The target, a thioredoxin domain-containing protein from Ignicoccus: MITSYEEFEEKIKEGVSVVVFTAEWVPASKRLVEKLVEYLENFKVKVIEVDVAMAPRVMSEERVFIIPTVKVYLNGKVVITQEDTTGNVAVDAEHLRRALKEVMKRKGVPLR

The starting binder, an antibody Fv: VH: EVKLEESGGGLVQPGGSMKLSCAASGFTFSKKNMDWVRQSPEKGLEWVAEIIKEAYDLATNYAESVKGRFTISRDDSRSVVYLQMNNLKPEDTGIYYCTGGTLQYWGQGTTLTVSS VL: DIVLTQSPASLAVSLGQRATISCRASESASNSGLNFMNWFQQKAGQPPKFLIYAVSNLASGVPARFSGSGSGTDFSLIIHPVEEDDTAVYFCQQFLKLPWTFGGGTKLEIK

Predicted complex (target, then binder):
Amino acid sequence: MITSYEEFEEKIKEGVSVVVFTAEWVPASKRLVEKLVEYLENFKVKVIEVDVAMAPRVMSEERVFIIPTVKVYLNGKVVITQEDTTGNVAVDAEHLRRALKEVMKRKGVPLR
Amino acid sequence: EVKLEESGGGLVQPGGSMKLSCAASGFTFSKKNMDWVRQSPEKGLEWVAEIIKEAYDLATNYAESVKGRFTISRDDSRSVVYLQMNNLKPEDTGIYYCTGGTLQYWGQGTTLTVSS
Amino acid sequence: DIVLTQSPASLAVSLGQRATISCRASESASNSGLNFMNWFQQKAGQPPKFLIYAVSNLASGVPARFSGSGSGTDFSLIIHPVEEDDTAVYFCQQFLKLPWTFGGGTKLEIK
Repeated sequence: MITSYEEFEEKIKEGVSVVVFTAEWVPASKRLVEKLVEYLENFKVKVIEVDVAMAPRVMSEERVFIIPTVKVYLNGKVVITQEDTTGNVAVDAEHLRRALKEVMKRKGVPLR
Repeated sequence: EVKLEESGGGLVQPGGSMKLSCAASGFTFSKKNMDWVRQSPEKGLEWVAEIIKEAYDLATNYAESVKGRFTISRDDSRSVVYLQMNNLKPEDTGIYYCTGGTLQYWGQGTTLTVSS
Repeated sequence: DIVLTQSPASLAVSLGQRATISCRASESASNSGLNFMNWFQQKAGQPPKFLIYAVSNLASGVPARFSGSGSGTDFSLIIHPVEEDDTAVYFCQQFLKLPWTFGGGTKLEIK
């Protein structure tokens, strides 16, 4: 479980990281993590959960203002921010998966 | 140890220009958001500008009162943040603090006085 | 802009007693059950020092006698027990919505 900003930075610094900002009082945010692990299991990506109650400094430094928020990092650089989730985790995960494929194709980054 | 050291303040006439610099050390500069905050007796603490870390393409935001007149920038290779201030007004008078890590770290401040 | 109004403007508290500082926001500084309010301490001749982030999380090195609470539009900083070293001006600061804004400050003195 991530509790410091330094730990977070270390985890996202290389490769493709799909970070989900969650809170226990937003159960859909926790289910979105599980759905993304499922939908992205064949991709060479890391799905990382940041519970904002446990890591409020990461929340503030990454400018997270709504839960859930999903951010995708490529070698530590943010390339996708998804804040407009519907609350339907299957729909939200599929939207993220499509965006991930499109952006990484455009950048020439293989997901396999 | 985190250190932020501002320089470049002083006395300037209304309508003039001034450039502030802030040298940073003790943290990974390219991975931290940087801000300028000013303080005056009349208005207290006021956020002025931010420049977000490299991971966010160094995006900038400004307080409405300085938009169009002030420009924040950073040189990550030198660990320095700048504030270019043009068309200065008496209302800009105050102590200017360099801050890092979303207001976590603060310098000692440099004083700008805009007076005729 | 979210306007932050602190009360009282100044406060004199006996050594060892409880100090309570209020911060009221002109609109909610909360979203998704999160509270976007920080507290800063400023001693005479010094820059502000980060004290509490996101209402209740103490910054490194801040003693446990400092605590925070609140949600929505009403937030509090509590110092108990008050010590001589706590003489300072205290500011609340919201980080939900740009521009970041600060309260006007509360001056704490030890009687």

Binder residues carry H: for the heavy chain or L: for the light chain, and unprefixed residues belong to the target. Numbering runs sequentially along each chain. The heavy chain faces a largely polar surface that includes Tyr5, Glu9, Glu61, Glu62 and Arg63, with the strand residues Lys77 and Val78 alongside. The light chain covers a more hydrophobic patch around Trp25, Pro56, Met59, Phe65 and Ile67. Nothing here is measured: structures and binding effects alike are computational predictions.

H:Ala55, in CDR-H2, forms a backbone-to-backbone hydrogen bond with Val78. Does the H:alanine 55 to tyrosine variant show enhanced affinity over the starting baseline?

No, predicted affinity is diminished. The tyrosine only grazes Val78, and the backbone bond is gone. H:Tyr56 also loses its hydrogen bonds to Lys71 and Tyr73, and H:Asp57 its salt bridge to Lys77. The bulky ring probably pushes the loop away from the target's strand.

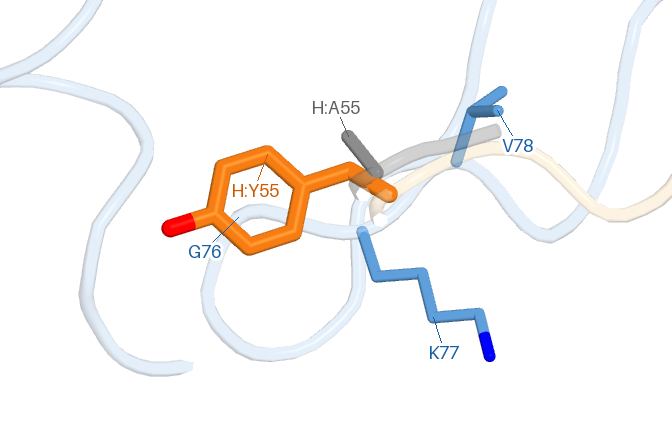
H:alanine 55 to tyrosine beside Gly76, Lys77 and Val78, with the old side chain gray, the new one orange and target residues blue. Here and below, any dashes link polar atoms that lie close in one sampled model; only those that persist from model to model count as bonds in the text.

L:Ser32, in CDR-L1, rests against Ile66 and Ile67 and hydrogen bonds with Trp25 and the Ile67 backbone. Weaker or stronger: the binder with L:serine 32 to threonine?

Neither, by prediction, so serine stays. Threonine keeps the hydrogen bonds and the Ile66 contact, though it no longer packs against Ile67. The shared hydroxyl seems to make these residues interchangeable here.

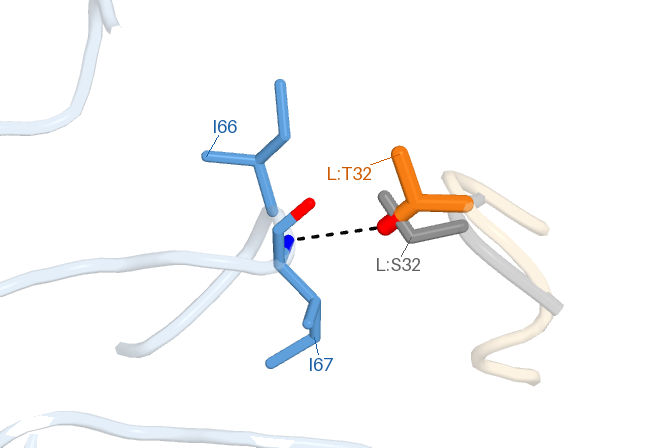
L:serine 32 to threonine beside Ile66 and Ile67.

H:Lys53, in CDR-H2, forms salt bridges with Glu9 and Glu62 and a hydrogen bond with Tyr5. True or false: compared with the baseline, H:lysine 53 to asparagine changes binding very little?

False; predicted binding deteriorates. Asparagine merely brushes Tyr5 and Glu61, while H:Lys31 and H:Lys32 also let go of Tyr5. A short, neutral side chain apparently cannot span these acidic residues.

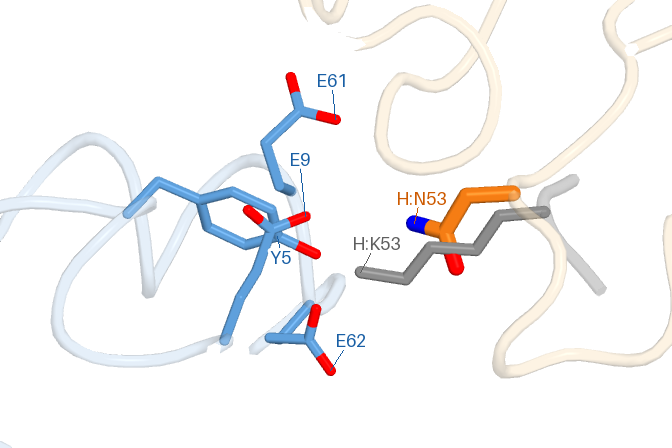
H:lysine 53 to asparagine among Tyr5, Glu9, Glu61 and Glu62.

In the same loop, H:Tyr56 lies against Glu62 and Val78 and hydrogen bonds with Glu62, Lys71 and Tyr73. Does the H:tyrosine 56 to arginine variant gain or lose affinity?

It loses predicted affinity. Arginine still reaches Val78 and the Glu62 backbone, but gives up the other hydrogen bonds and brings a positive charge close to Lys71. Lost bonding and repulsion probably both contribute.

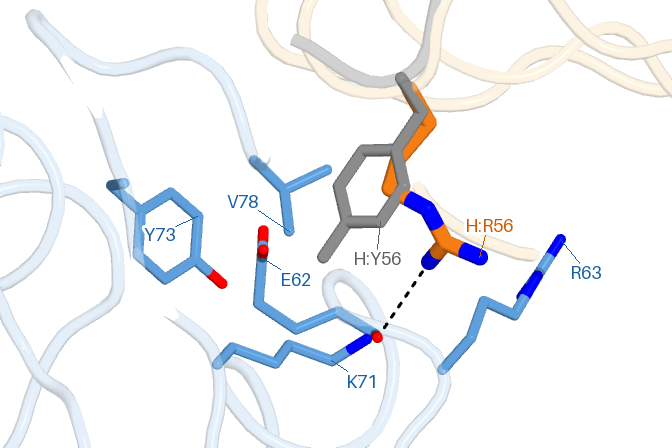
H:tyrosine 56 to arginine with Glu62, Lys71, Tyr73 and Val78.

The baseline keeps H:Tyr56 and its bonds to Glu62, Lys71 and Tyr73. Will the target be bound less tightly after H:tyrosine 56 to glutamate?

Yes, less tightly in the model. Glutamate finds a salt bridge with Lys107, but the tyrosine's contacts vanish, as do the loop's links to Lys77 and Val78. Since neither charge substitutes, this spot seems to suit a neutral ring that can both pack and hydrogen bond.

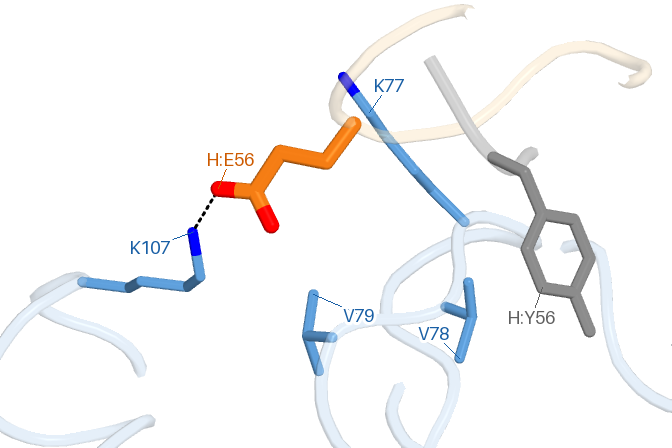
H:tyrosine 56 to glutamate near Lys77, Val78 and Lys107, with the old binder laid onto the new pose.

L:Leu96, in CDR-L3, scarcely reaches Phe65. Does the L:leucine 96 to tryptophan variant show enhanced affinity over the baseline?

No, computed affinity is comparable, and leucine is retained. The new ring packs against Phe65, but L:Trp100 stops doing so. One contact appears simply to replace another.

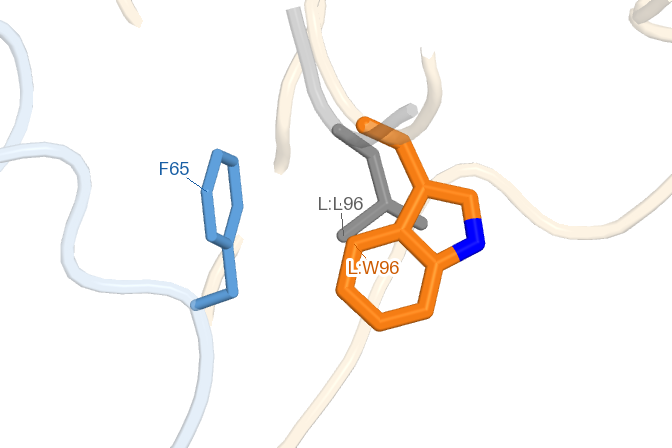
L:leucine 96 to tryptophan next to Phe65.

H:Ala55 holds Val78 through its backbone. Weaker or stronger: the binder with H:alanine 55 to serine?

Neither, as modelled, and alanine remains. Serine preserves the bond to Val78, although backbone bonds from H:Lys31 to Tyr5 and from H:Asn33 to Glu61 drop out. Set beside the tyrosine variant, this suggests that small size is what matters here.

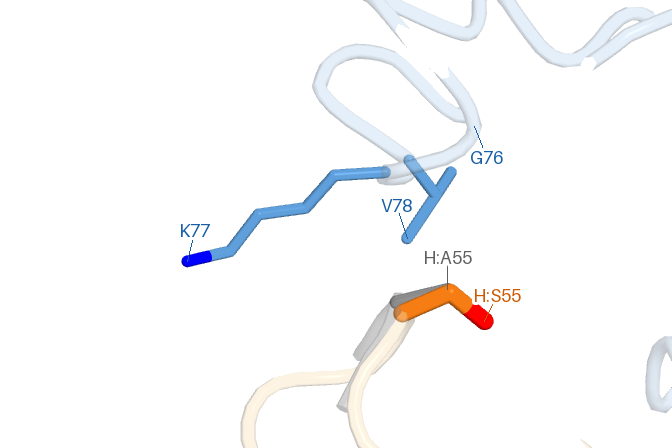
H:alanine 55 to serine beside Gly76, Lys77 and Val78.

H:Lys32, in CDR-H1, leans on Tyr5. True or false: H:lysine 32 to arginine changes binding very little?

False; predicted binding improves, and this variant becomes the baseline. Arginine keeps the Tyr5 contact, packs against Glu61 and forms salt bridges with Glu6 and Glu61. Elsewhere, H:Thr102 gains a hydrogen bond to Arg63 and H:Gln104 loses one to Arg57. The broad guanidinium group may fit between these helical residues better than lysine does, though the gain need not come from the salt bridges.

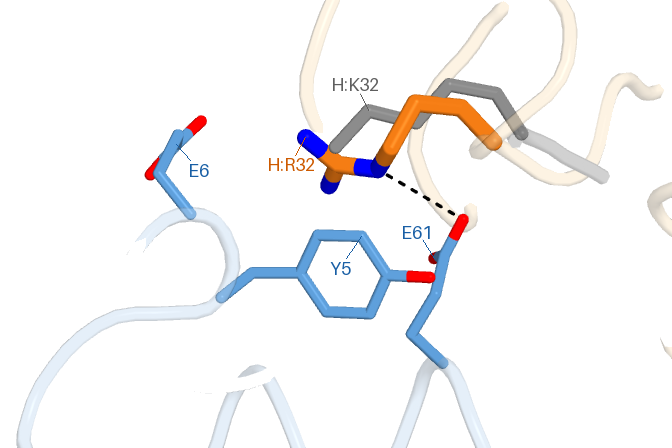
H:lysine 32 to arginine with Tyr5, Glu6 and Glu61.

The framework residue L:Tyr53 sits against Pro56 and Arg57. Does the L:tyrosine 53 to histidine variant gain or lose affinity?

It gains predicted affinity, and the change joins the baseline. Histidine keeps that packing and adds a hydrogen bond to Ser60, while L:Phe95 loses its contact with the same serine. A smaller, polar ring plausibly fits this stretch of helix better.

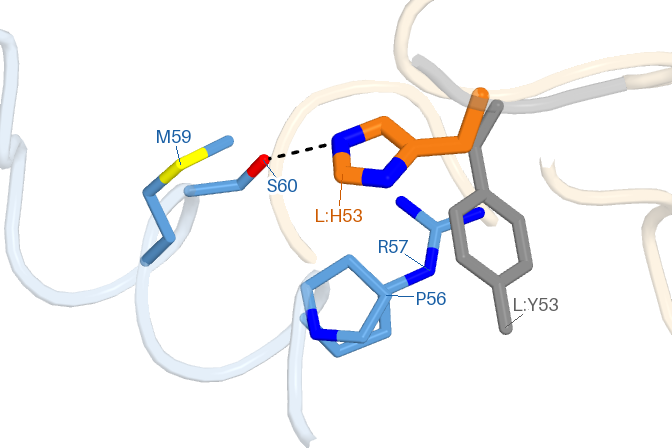
L:tyrosine 53 to histidine beside Pro56, Arg57, Met59 and Ser60.

L:Asn57, in CDR-L2, also touches Pro56. Will the target be bound less tightly after L:asparagine 57 to tyrosine?

No, about equally tightly by prediction, so the change is not kept. Tyrosine covers Ala53 as well as Pro56, but the added contact seems too peripheral to matter.

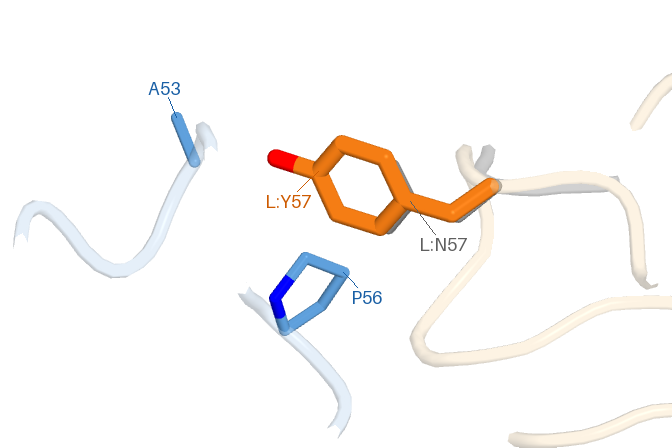
L:asparagine 57 to tyrosine near Ala53 and Pro56.

H:Gln104, in CDR-H3, lies along Arg57. Does the H:glutamine 104 to glutamate variant show enhanced affinity over the baseline?

No, modelled affinity is comparable, and glutamine stays. Glutamate retains the packing and adds a salt bridge with Arg57. The cost of stripping water from the charges may cancel their attraction.

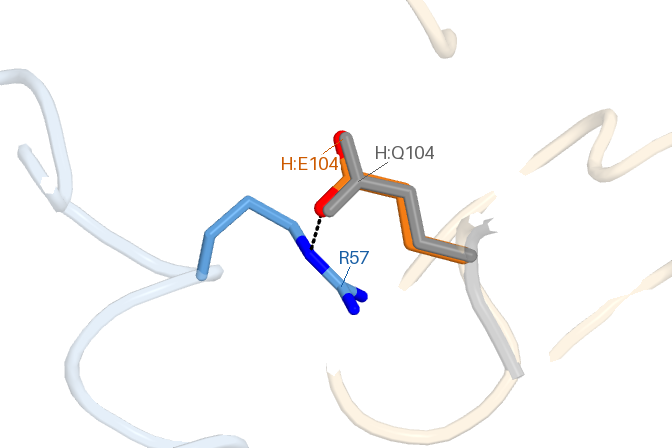
H:glutamine 104 to glutamate next to Arg57.

L:Phe95, in CDR-L3, presses against Met59. Weaker or stronger: the binder with L:phenylalanine 95 to tyrosine?

Weaker, by prediction. Tyrosine makes only glancing contact with Met59, Ser60 and Phe65, and L:Leu96 loses the packing it has on Phe65 in this baseline. The added hydroxyl is probably hard to accommodate in this mostly nonpolar space.

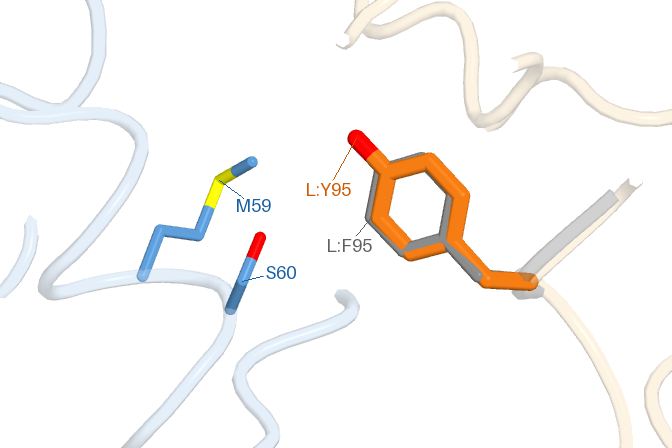
L:phenylalanine 95 to tyrosine beside Met59 and Ser60.

H:Lys53 still links Tyr5, Glu9 and Glu62. True or false: H:lysine 53 to leucine changes binding very little?

False; computed binding deteriorates. Leucine hardly meets Tyr5, Glu61 or Glu62, and H:Arg32 and H:Asn33 stop packing against Glu61. Polar and hydrophobic replacements both fall short, which points to lysine's charge and reach.

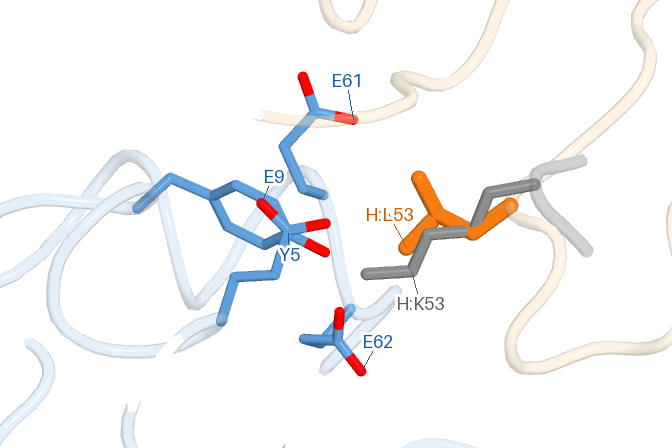
H:lysine 53 to leucine among Tyr5, Glu9, Glu61 and Glu62.

L:Asn31, in CDR-L1, hydrogen bonds to the backbone of Phe65. Does the L:asparagine 31 to serine variant gain or lose affinity?

Neither; predicted affinity is essentially unchanged, and asparagine is kept. Serine makes the same bond, so either small polar side chain seems to serve.

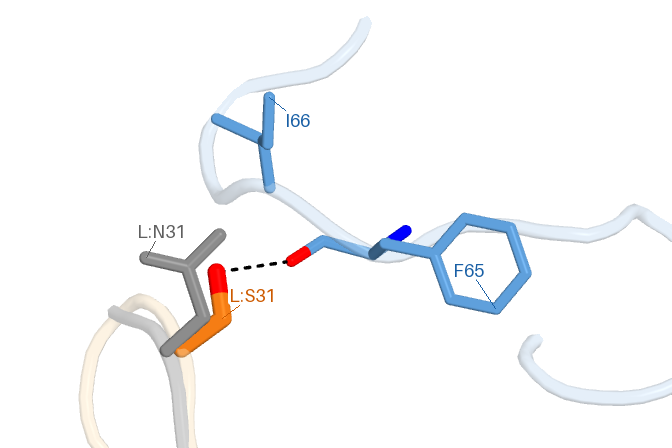
L:asparagine 31 to serine near Phe65 and Ile66.

H:Arg32 packs against Tyr5 and Glu61 and pairs its charge with Glu6 and Glu61. Will the target be bound less tightly after H:arginine 32 to leucine?

No, about equally tightly in the model, and arginine stays in the baseline. Leucine only skims Tyr5 and Glu61, and the bond from L:His53 to Ser60 disappears too. New contacts from H:Asn33 to Arg63 and from H:Tyr56 to the Glu62 backbone may compensate. The contacts do not fully explain the tie, but the arginine's salt bridges appear dispensable.

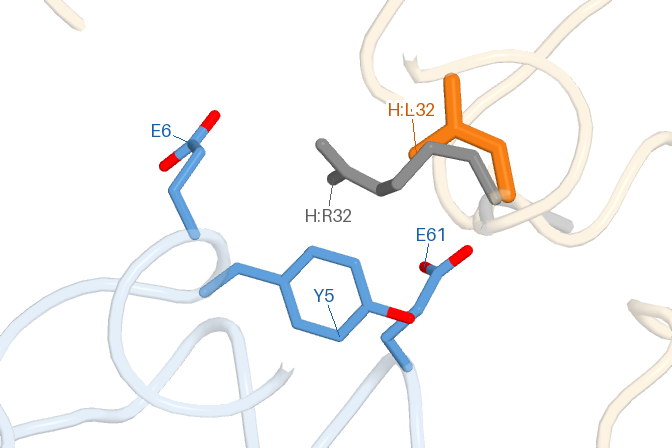
H:arginine 32 to leucine with Tyr5, Glu6 and Glu61.

L:Leu34, in CDR-L1, nestles among Trp25, Val52, Met59 and Ile67. Does the L:leucine 34 to phenylalanine variant show enhanced affinity over the baseline?

Yes, predicted affinity is enhanced, and the change is carried forward. Phenylalanine keeps Val52 and Met59 and trades Trp25 and Ile67 for Pro56. Meanwhile, L:Phe95 comes off Met59 and H:Tyr56 regains its bond to the Glu62 backbone. The larger, flat ring probably fills this hydrophobic patch more snugly.

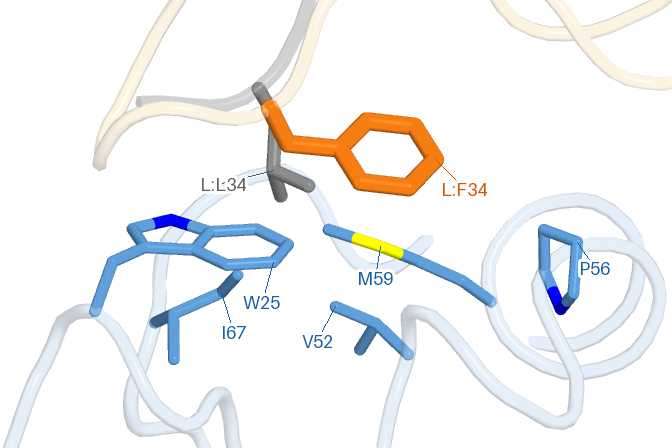
L:leucine 34 to phenylalanine among Trp25, Val52, Pro56, Met59 and Ile67.

Its neighbour L:Gly33 makes only faint contact with Trp25. Weaker or stronger: the binder with L:glycine 33 to serine?

Much weaker, by prediction. The new serine hydrogen bonds with Trp25 and the Ile67 backbone and packs against Ile66 and Ile67. However, L:Ser32 loses its own bond to Trp25, and H:Lys53 its salt bridge with Glu9. Glycine may permit a loop shape that a side chain disrupts, with effects reaching the heavy chain.

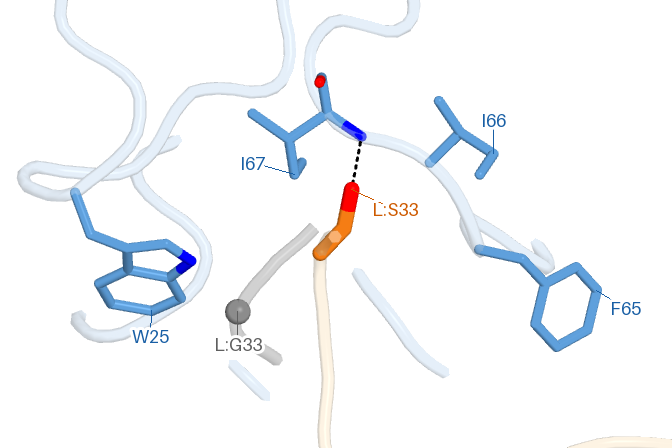
L:glycine 33 to serine beside Trp25, Phe65, Ile66 and Ile67.

The baseline retains L:Gly33, just within reach of Trp25. True or false: L:glycine 33 to glutamate changes binding very little?

False; predicted binding deteriorates sharply. Glutamate bonds to Trp25 through its backbone and lies against Val26 and Ile67, yet L:Ser32 and H:Lys53 suffer the same losses as before. Similar damage from such different side chains suggests that the loop depends on glycine's backbone freedom.

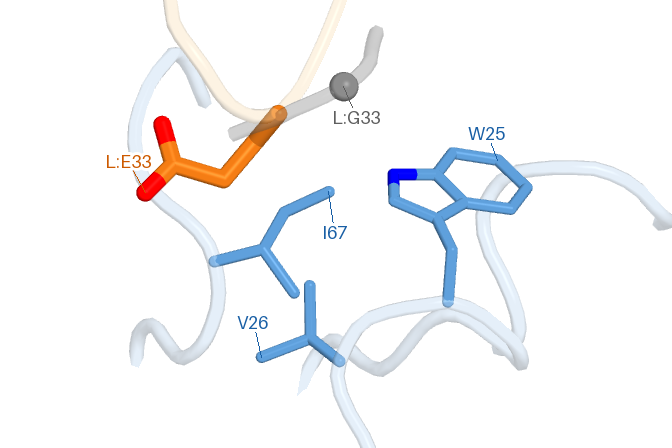
L:glycine 33 to glutamate beside Trp25, Val26 and Ile67.

The best design overall combines H:lysine 32 to arginine, L:tyrosine 53 to histidine and L:leucine 34 to phenylalanine. It is predicted to bind far better than the starting binder, and its interface is modelled with confidence.

Its sequence: VH: EVKLEESGGGLVQPGGSMKLSCAASGFTFSKRNMDWVRQSPEKGLEWVAEIIKEAYDLATNYAESVKGRFTISRDDSRSVVYLQMNNLKPEDTGIYYCTGGTLQYWGQGTTLTVSS VL: DIVLTQSPASLAVSLGQRATISCRASESASNSGFNFMNWFQQKAGQPPKFLIHAVSNLASGVPARFSGSGSGTDFSLIIHPVEEDDTAVYFCQQFLKLPWTFGGGTKLEIK

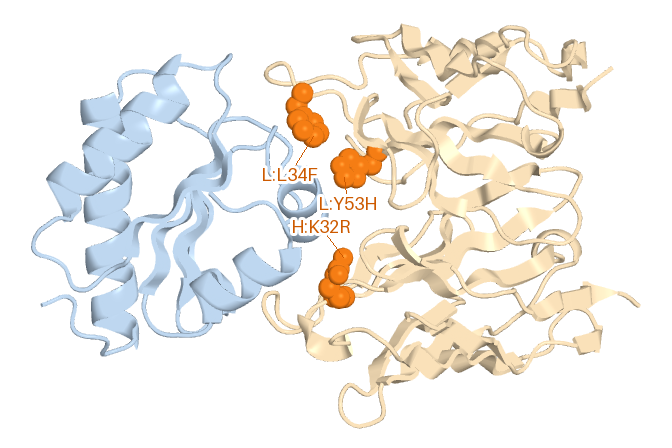
The whole final complex, with the target pale blue, the binder pale orange and the side chains that differ from the start as orange spheres.

What, then, does this target want from a binder?

On the polar side, the predictions favor a long, positive side chain at H:53 to meet Glu9 and Glu62, and tyrosine at H:56 to bond with Glu62, Lys71 and Tyr73. Between them, H:55 should be small enough for its backbone to pair with Val78. Arginine is preferred to lysine at H:32, although leucine does about as well as arginine.

On the hydrophobic side, they favor phenylalanine at L:34 against Val52, Pro56 and Met59, and histidine at L:53 against Pro56 and Arg57. Small polar residues at L:31 and L:32 bond to the target's loop backbone, and glycine should follow at L:33.

Above all, the predictions argue against replacing that glycine. They also disfavor bulk at H:55, a charge at H:56, a neutral residue at H:53 and a hydroxyl on the ring at L:95. An added contact at L:57, L:96 or H:104 brings no predicted gain, so each change is best judged by what happens across the whole interface.